The surface of hydrogenase 3 maturation endopeptidase HyCI that this binder covered was built around the exposed edge of a β-strand. On one side lay the target's N-terminus and a helix bearing leucine and isoleucine side chains. Elsewhere around the strand were a loop of small residues, a tyrosine and a scattering of charges.

The target sequence: MLELLKNRLKGKVLILGVGNPLRGDDGAGPYLIEQLNGKIDAALLDCGEVPENFLGKIVQLRPDTILIIETVHLGASPGAAAIIDVDAFDRTSYSTHHASLRLFMNYLKIEIGAEVFVLGIQPKKTEFGMKISNEVKKTLSILKDILIKYEGMVLTLGL

The starting design, a 65-residue minibinder: MKTKLEKMLEKGRARIVESDEPDGFAIYLEVYPSPDSLPIQYFFPNPNNEWAISREEAEKIVERY

Co-folded model of the target and the binder:
Amino acid sequence: MLELLKNRLKGKVLILGVGNPLRGDDGAGPYLIEQLNGKIDAALLDCGEVPENFLGKIVQLRPDTILIIETVHLGASPGAAAIIDVDAFDRTSYSTHHASLRLFMNYLKIEIGAEVFVLGIQPKKTEFGMKISNEVKKTLSILKDILIKYEGMVLTLGL
Amino acid sequence: MKTKLEKMLEKGRARIVESDEPDGFAIYLEVYPSPDSLPIQYFFPNPNNEWAISREEAEKIVERY
């Protein structure tokens, strides 16, 4: 069990899915949000490609932890994953198309005081019209089960 | 001849981390993009919660540093 993720998901958790479902593996974030819907206590937002449009809603939610799910070019095999904090995300050589996300994450950290980090997934294919690859879909299935285990709805007797 | 991964491990720029999970052990790679930064924690999810990063995979990941 990945204790690292468990120890980061504290307080009121918000999970953001970022990406474009029409572009193969770039749809990984939105796909995972859809798969989690109705199955966990964490708040869920499918942001598409523009998480900034949801800033007002995020402020109203007042989350303690914000986990962002998206694809990141990690230099790894497809389906590999990484946990990336704001400071590391800002300083990495991975920042091809993520400059606006970096600014967004810093804003959330400073202005809301939330703990913000990315769970990045190495894509295989991101061309328009492609489906999510088998490698990424396998990773998303495993991450779904982990997140449900950590943030799943608790069945309680009378409370 | 030492690999880039071996050099980074010796200098503390990278770390191999073992999990003490009761259903197996997981190995993930931490890389520090700069000396005072937080690490990036790389793993390969699998259905048995064995998050092993192979030596080949770790060497591939560190090439960009």

Every structure and every verdict here was a computational estimate, not a measurement. At the start, the binder's third strand paired with the target's edge, with binder Gln41 and Phe43 making backbone hydrogen bonds to target Ile83 and Ala81. Each mutant was made from the best design so far, the incumbent, and compared with it.

The first mutant combined S19T, N49R and K60I. Binder Ser19 had grazed target Met1, Asn49 had rested against it, and Lys60, in the second helix, had touched target Ala76 and hydrogen-bonded to Ser77. The edits loosened the predicted grip. Thr19 and Arg49 found no steady partner, and Ile60 only brushed target Gly75. Isoleucine's side chain cannot hydrogen-bond, which may explain part of the loss.

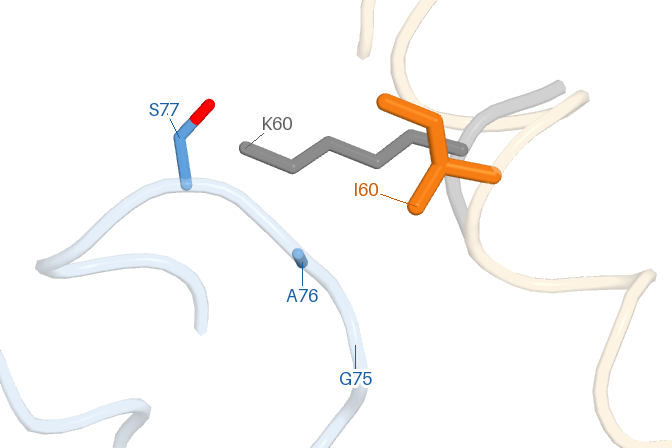
K60I beside target Gly75, Ala76 and Ser77, with the old side chain gray, the new one orange and the target's residues blue. Here and below, any dashes link polar atoms that lie close in one sampled model; the description keeps to bonds found in a majority of the models.

R64Q and Y65F changed the binder's C-terminal end. Arg64 had hydrogen-bonded to the backbone of target His73 and Leu74 and leaned on Tyr94, to which binder Tyr65 also bonded. The computed outcome was a gain, and both edits were kept. Gln64 bonded to the Leu74 backbone and to Tyr94, while Phe65 lay against target Thr92. The amide seemed to take over the lost hydroxyl's job, though neither edit was tested alone.

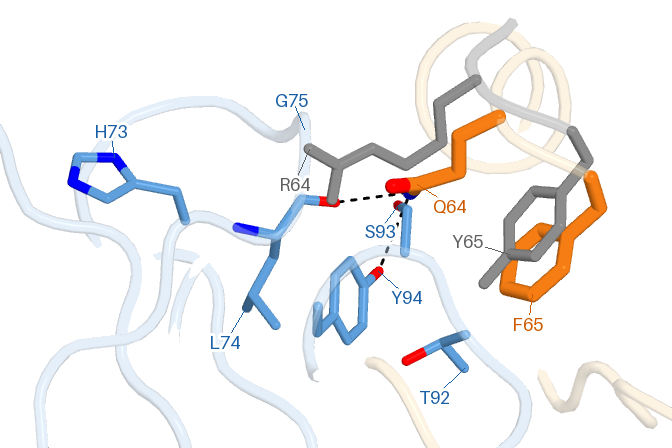
R64Q and Y65F near target His73, Leu74, Thr92 and Tyr94.

Y42H and Q64F replaced both binder side chains now hydrogen-bonded to target Tyr94. This variant was predicted to perform worse than the incumbent. His42, in the third strand, kept its bond, and Phe64 spread across target Leu74, Gly75, Ser93, Tyr94 and His97, adding a backbone bond to Ser93. The broader contact may not have repaid the loss of glutamine's hydrogen bonds.

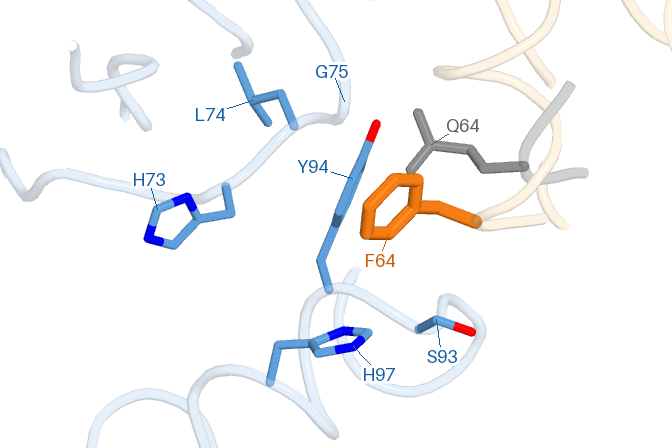
Q64F among target Leu74, Gly75, Ser93, Tyr94 and His97.

Q41I altered a third-strand glutamine that touched target Leu4 and hydrogen-bonded to Arg8. Predicted affinity was essentially unaltered, so the incumbent stayed. Ile41 preserved the Leu4 contact and the backbone pairing but lost the Arg8 bond. Isoleucine's liking for strands perhaps offset that loss in this background.

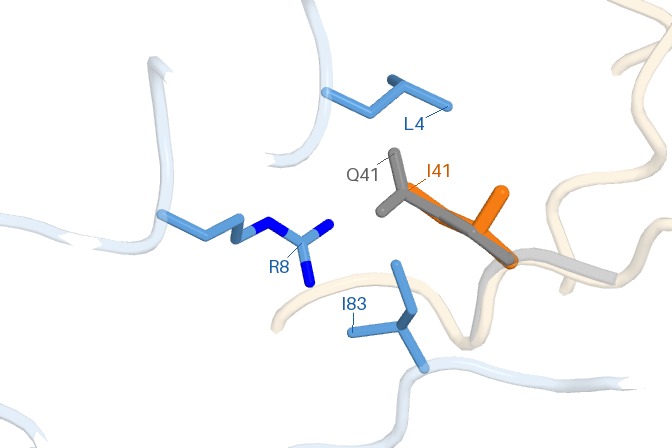
Q41I with target Leu4, Arg8 and Ile83.

A26N changed a second-strand alanine that had no steady contact with the target. The modelled binding verdict was favorable, and this mutant became the incumbent. Asn26 hydrogen-bonded to the backbone of target Met1, while binder Glu21 gained a bond to the backbone of target Glu3. The longer, polar side chain probably helped secure the target's N-terminus.

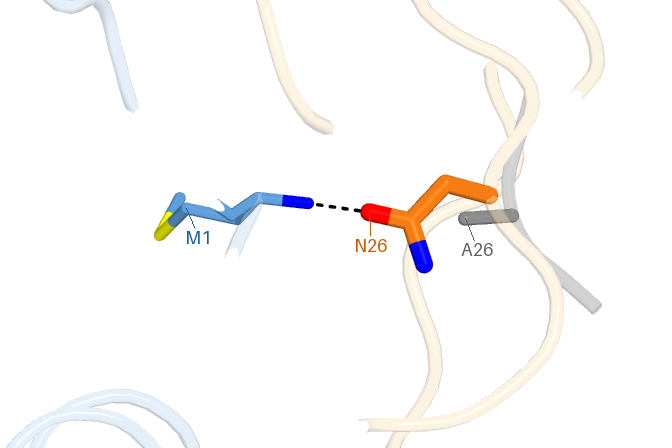
A26N beside target Met1.

Q41I was then tried with Asn26 in place, again replacing a glutamine that met target Leu4 and Arg8. Predicted affinity went sharply down. As before, isoleucine kept the Leu4 contact and strand pairing and gave up the Arg8 bond. The contacts did not explain why the same exchange cost so much more here.

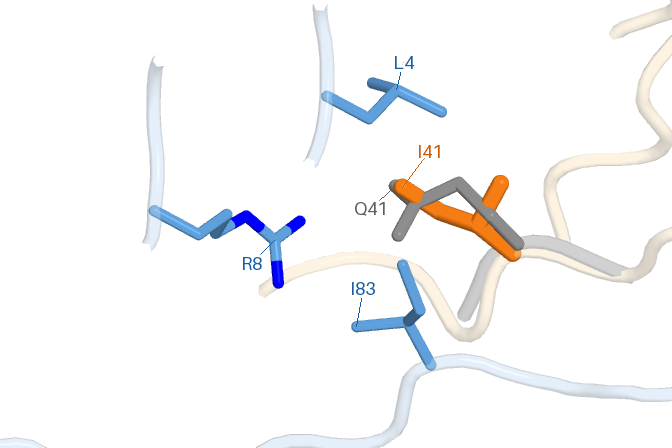
Q41I with target Leu4, Arg8 and Ile83.

N49P altered a binder loop residue that now rested on target Ile142. The modelled grip became much looser. Pro49 had no lasting contact, and binder residues 21 to 23 lost interactions with target Met1 and Leu2. Proline restricts the backbone, so it may have reshaped its loop and shifted the binder's seating.

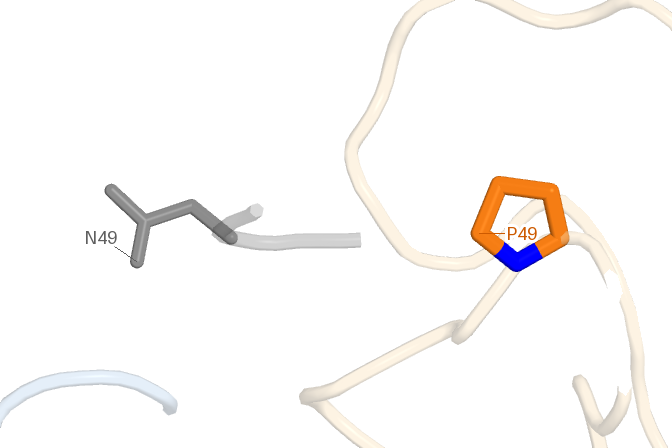
N49P, with the old binder laid onto the new pose.

N26G removed the side chain that bonded to the backbone of target Met1. Set against the incumbent, the predicted outcome was a loss. Gly26 made no stable contact, and binder Glu21 lost its bond to target Glu3. This reversal supported the idea that asparagine helped organize the contacts around the N-terminus.

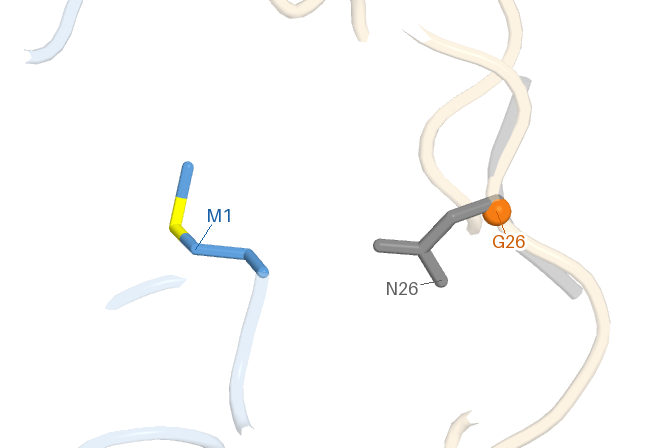
N26G beside target Met1.

P33L, L38R and N49G changed three loop residues, which had touched target Arg91 and Thr92, Asp85, and Ile142, respectively. The variant performed better than the incumbent in the predictions, and all three edits were carried forward. Arg38 formed salt bridges with target Asp85 and Glu115, despite the like charge of target Arg8 nearby. Leu33 stayed on Arg91, and Gly49 hardly met the target. Charge pairing was a plausible source of the gain, but no mutant isolated it.

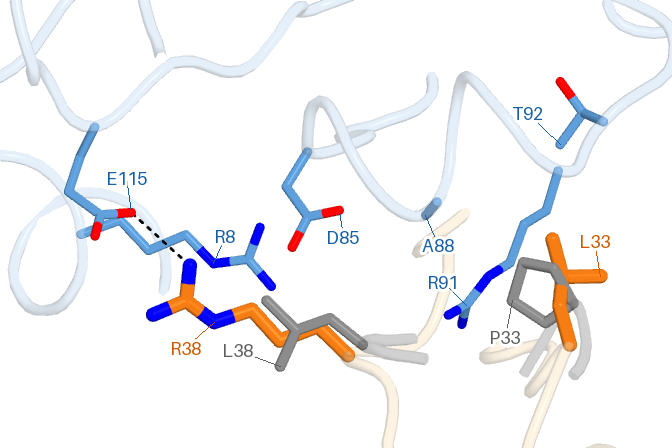
L38R and P33L near target Arg8, Asp85, Arg91 and Glu115.

K60P replaced the helix lysine that contacted target Ala76 and Ser77. Computed affinity was compromised. Pro60 merely skimmed target Gly75, and binder Glu57 also lost part of its hold on Ser77. Besides removing lysine's hydrogen bond, proline probably disturbed the helix.

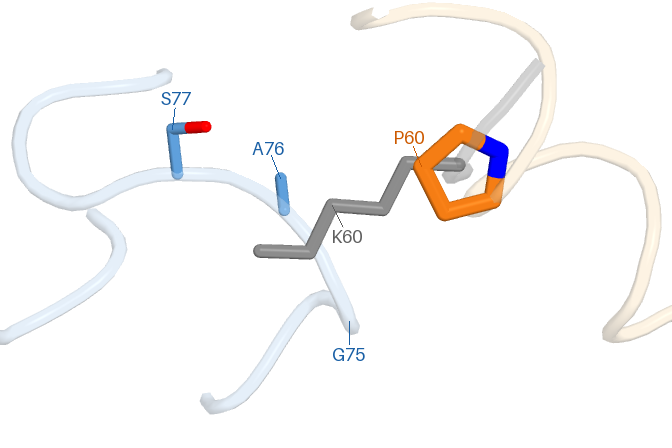
K60P beside target Gly75, Ala76 and Ser77.

D23A and Y42R came together. Binder Asp23, in a loop, had bonded to the backbone of target Leu2 and touched Ile146, while binder Tyr42 had covered target Ala82 and bonded to Tyr94. The predicted verdict was strongly unfavorable. Ala23 made no steady contact and Arg42 scarcely any. Two separate patches seemed to have weakened at once, leaving each edit's share uncertain.

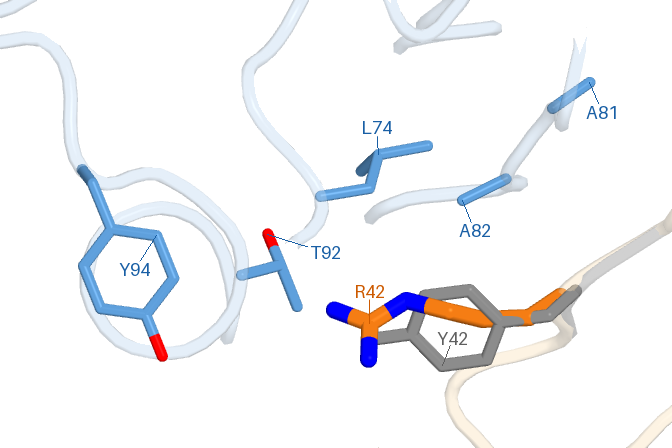
Y42R near target Leu74, Ala81, Ala82 and Tyr94.

S37D changed a loop serine that only grazed target Arg91. Predicted affinity stayed flat, and the edit was not kept. Asp37 made a salt bridge with Arg91 but also sat close to target Asp87, so attraction and repulsion may have cancelled.

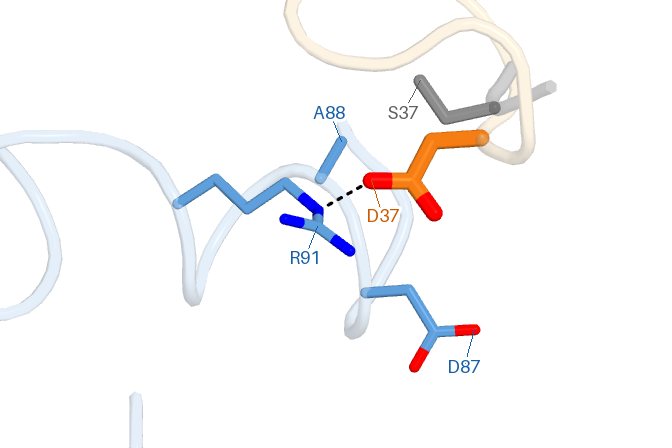
S37D with target Asp87, Ala88 and Arg91.

F43M and Q64I replaced the strand phenylalanine lying against target Met1 and Ile83 and the helix glutamine bonded to target Leu74 and Tyr94. The predicted grip slackened greatly. Met43 kept the backbone pairing and touched additional neighbors, but Ile64 made only glancing contact, and binder Tyr42 lost its own bond to Tyr94. Losing those polar links was a likely cause, though the missing aromatic ring could also have mattered.

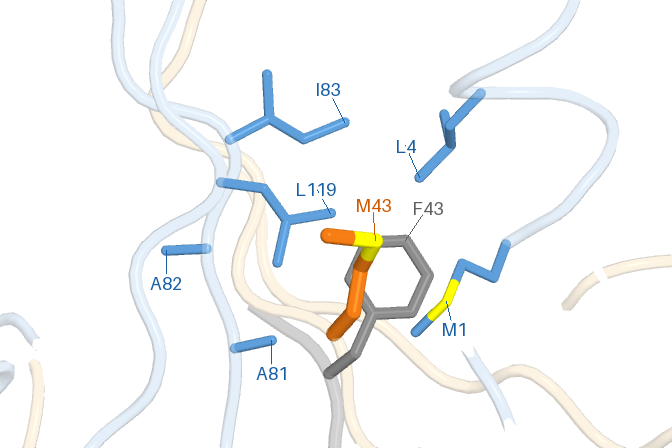
F43M among target Met1, Leu4, Ala81, Ala82 and Ile83.

The next mutant carried F44R, P47A and Q64E. Binder Phe44 had lain over target Ser77, Gly79 and Ala80, the backbone of binder Pro47 had bonded to target Lys138, and binder Gln64 had bridged target Leu74 and Tyr94. The computed outcome was a large loss. Arg44 reached the backbone of target Ser77 and Pro78, but Ala47 and Glu64 lacked their predecessors' bonds. Glutamate cannot donate a hydrogen bond as glutamine does, which offered one possible reason.

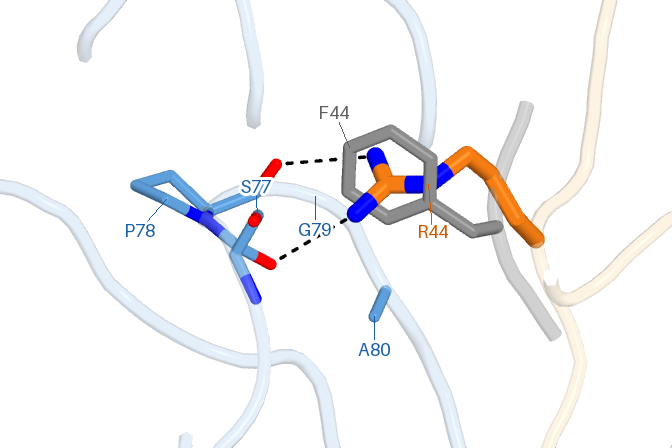
F44R over target Ser77, Pro78, Gly79 and Ala80.

D23T, S34W and P47D changed loop residues that had hydrogen-bonded to target Leu2, Arg91 and Lys138, respectively. The variant was predicted to perform on par with the incumbent, which stayed. Those bonds disappeared, but Thr23 touched target Leu2 and Lys149, and Trp34 settled against target Asp87, Ala88 and Arg91. New packing may have balanced the lost bonds.

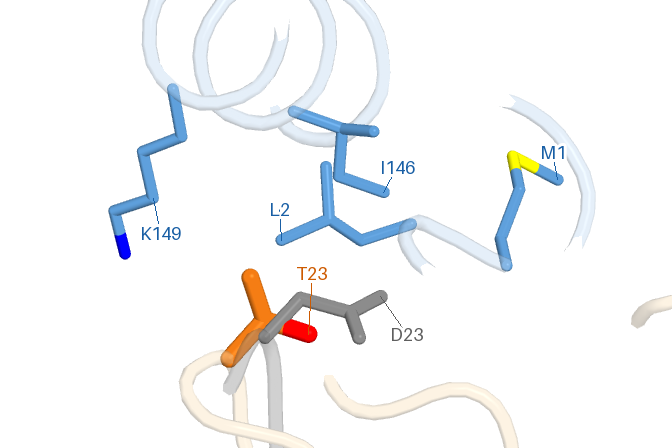
D23T near target Met1, Leu2, Ile146 and Lys149.

N26R swapped out the asparagine bonded to the backbone of target Met1. Modelled affinity was badly compromised. Arg26 found no steady partner, and more distant bonds to target Lys138 and Ser77 vanished too. Arginine was probably too long for a spot that alanine and glycine had been too short to bridge.

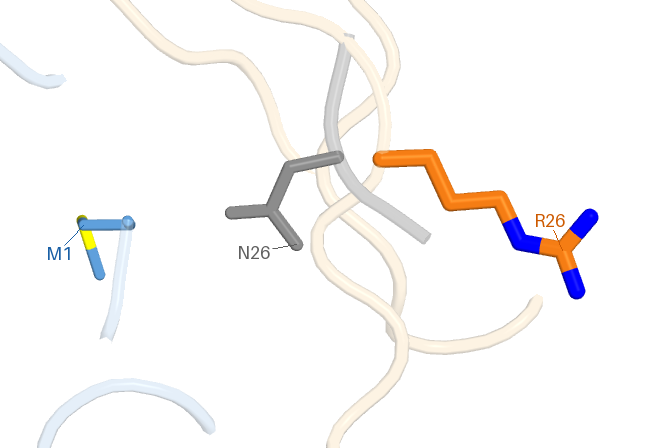
N26R beside target Met1.

P47L changed only the loop proline whose backbone bonded to target Lys138. The computed verdict was neutral, and the incumbent was retained. Leu47 just brushed that lysine, suggesting that the bond contributed little.

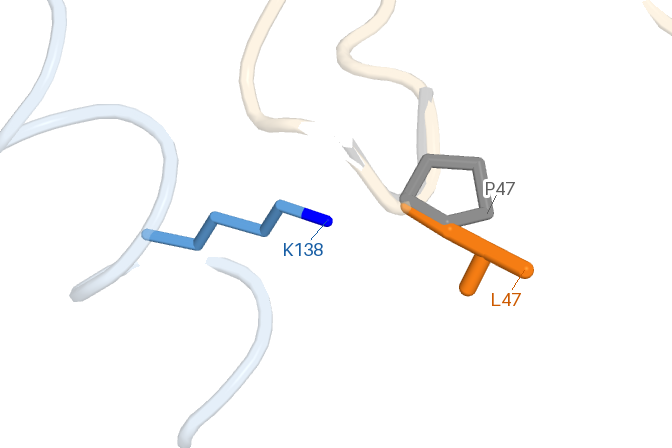
P47L beside target Lys138.

S34T and G49M replaced a serine hydrogen-bonded to target Arg91 and a glycine that skimmed target Lys138 and Ile142. Expected affinity fell steeply. Thr34 lost the bond, Met49 made no steady contact, and binder Glu21 let go of the backbone of target Met1 and Leu2. Since an earlier mutant had lost the Arg91 bond without net cost, bulk at position 49 was a reasonable but unproven suspect.

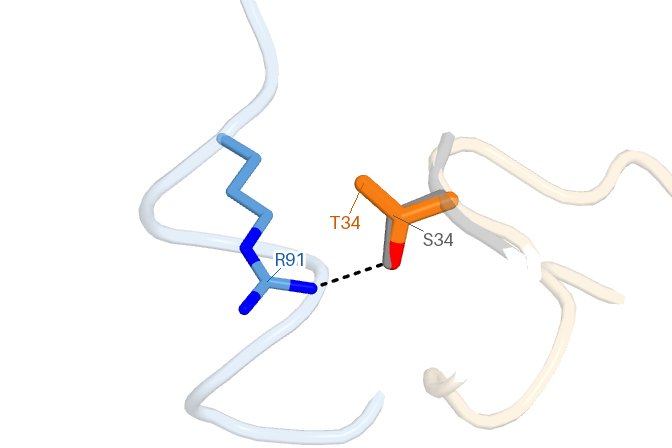
S34T beside target Arg91.

E21D shortened the loop glutamate that bonded to the backbone of target Met1, Leu2 and Glu3. The predicted grip remained about as it was, and the edit was not adopted. Asp21 still reached Met1 and Glu3, so the shorter acid apparently did much the same job.

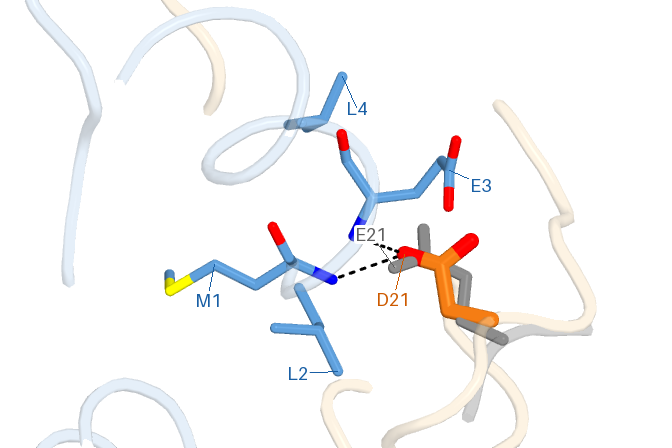
E21D with target Met1, Leu2, Glu3 and Leu4.

The best design overall carried A26N, P33L, L38R, N49G, R64Q and Y65F. It was predicted to bind far better than the starting design, with a confidently modelled interface.

Its sequence: MKTKLEKMLEKGRARIVESDEPDGFNIYLEVYLSPDSRPIQYFFPNPNGEWAISREEAEKIVEQF

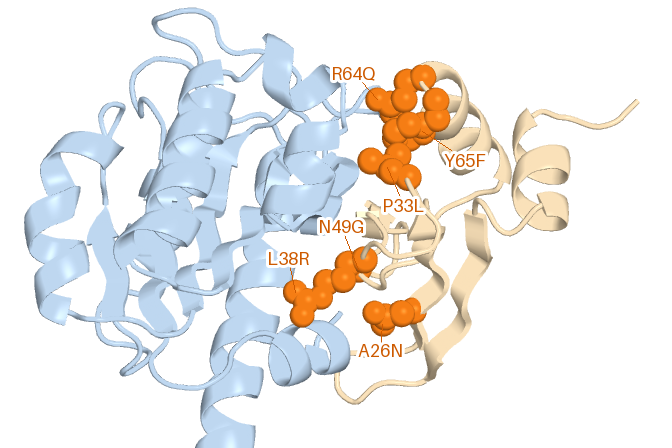
The final complex, with the target pale blue, the binder pale orange and the side chains that differ from the start as orange spheres.

Against HyCI, the predictions favored a strand paired with target Ala81 and Ile83, flanked by well-fitted polar contacts. On the binder, that meant Gln41 followed by aromatic residues at 42 to 44, although those rings were only ever replaced alongside other edits. Binder Trp51 covered the target's hydrophobic helix face and was never varied.

At the target's N-terminus, the clearest preference was for asparagine at binder position 26, supported by either acid at 21. Across the interface, the favored binder used Gln64 to link target Leu74 and Tyr94, and Glu57 and Lys60 to hold target Ser77. It also offered Arg38 to target Asp85 and Glu115, while binder position 47 tolerated change.

The predictions argued against proline at binder positions 49 and 60, glycine or arginine at 26, and isoleucine at 41 once Asn26 was present. More tentatively, they disfavored long side chains at 49 and any replacement at 64 that gave up glutamine's hydrogen bonds, even one that touched more of the target.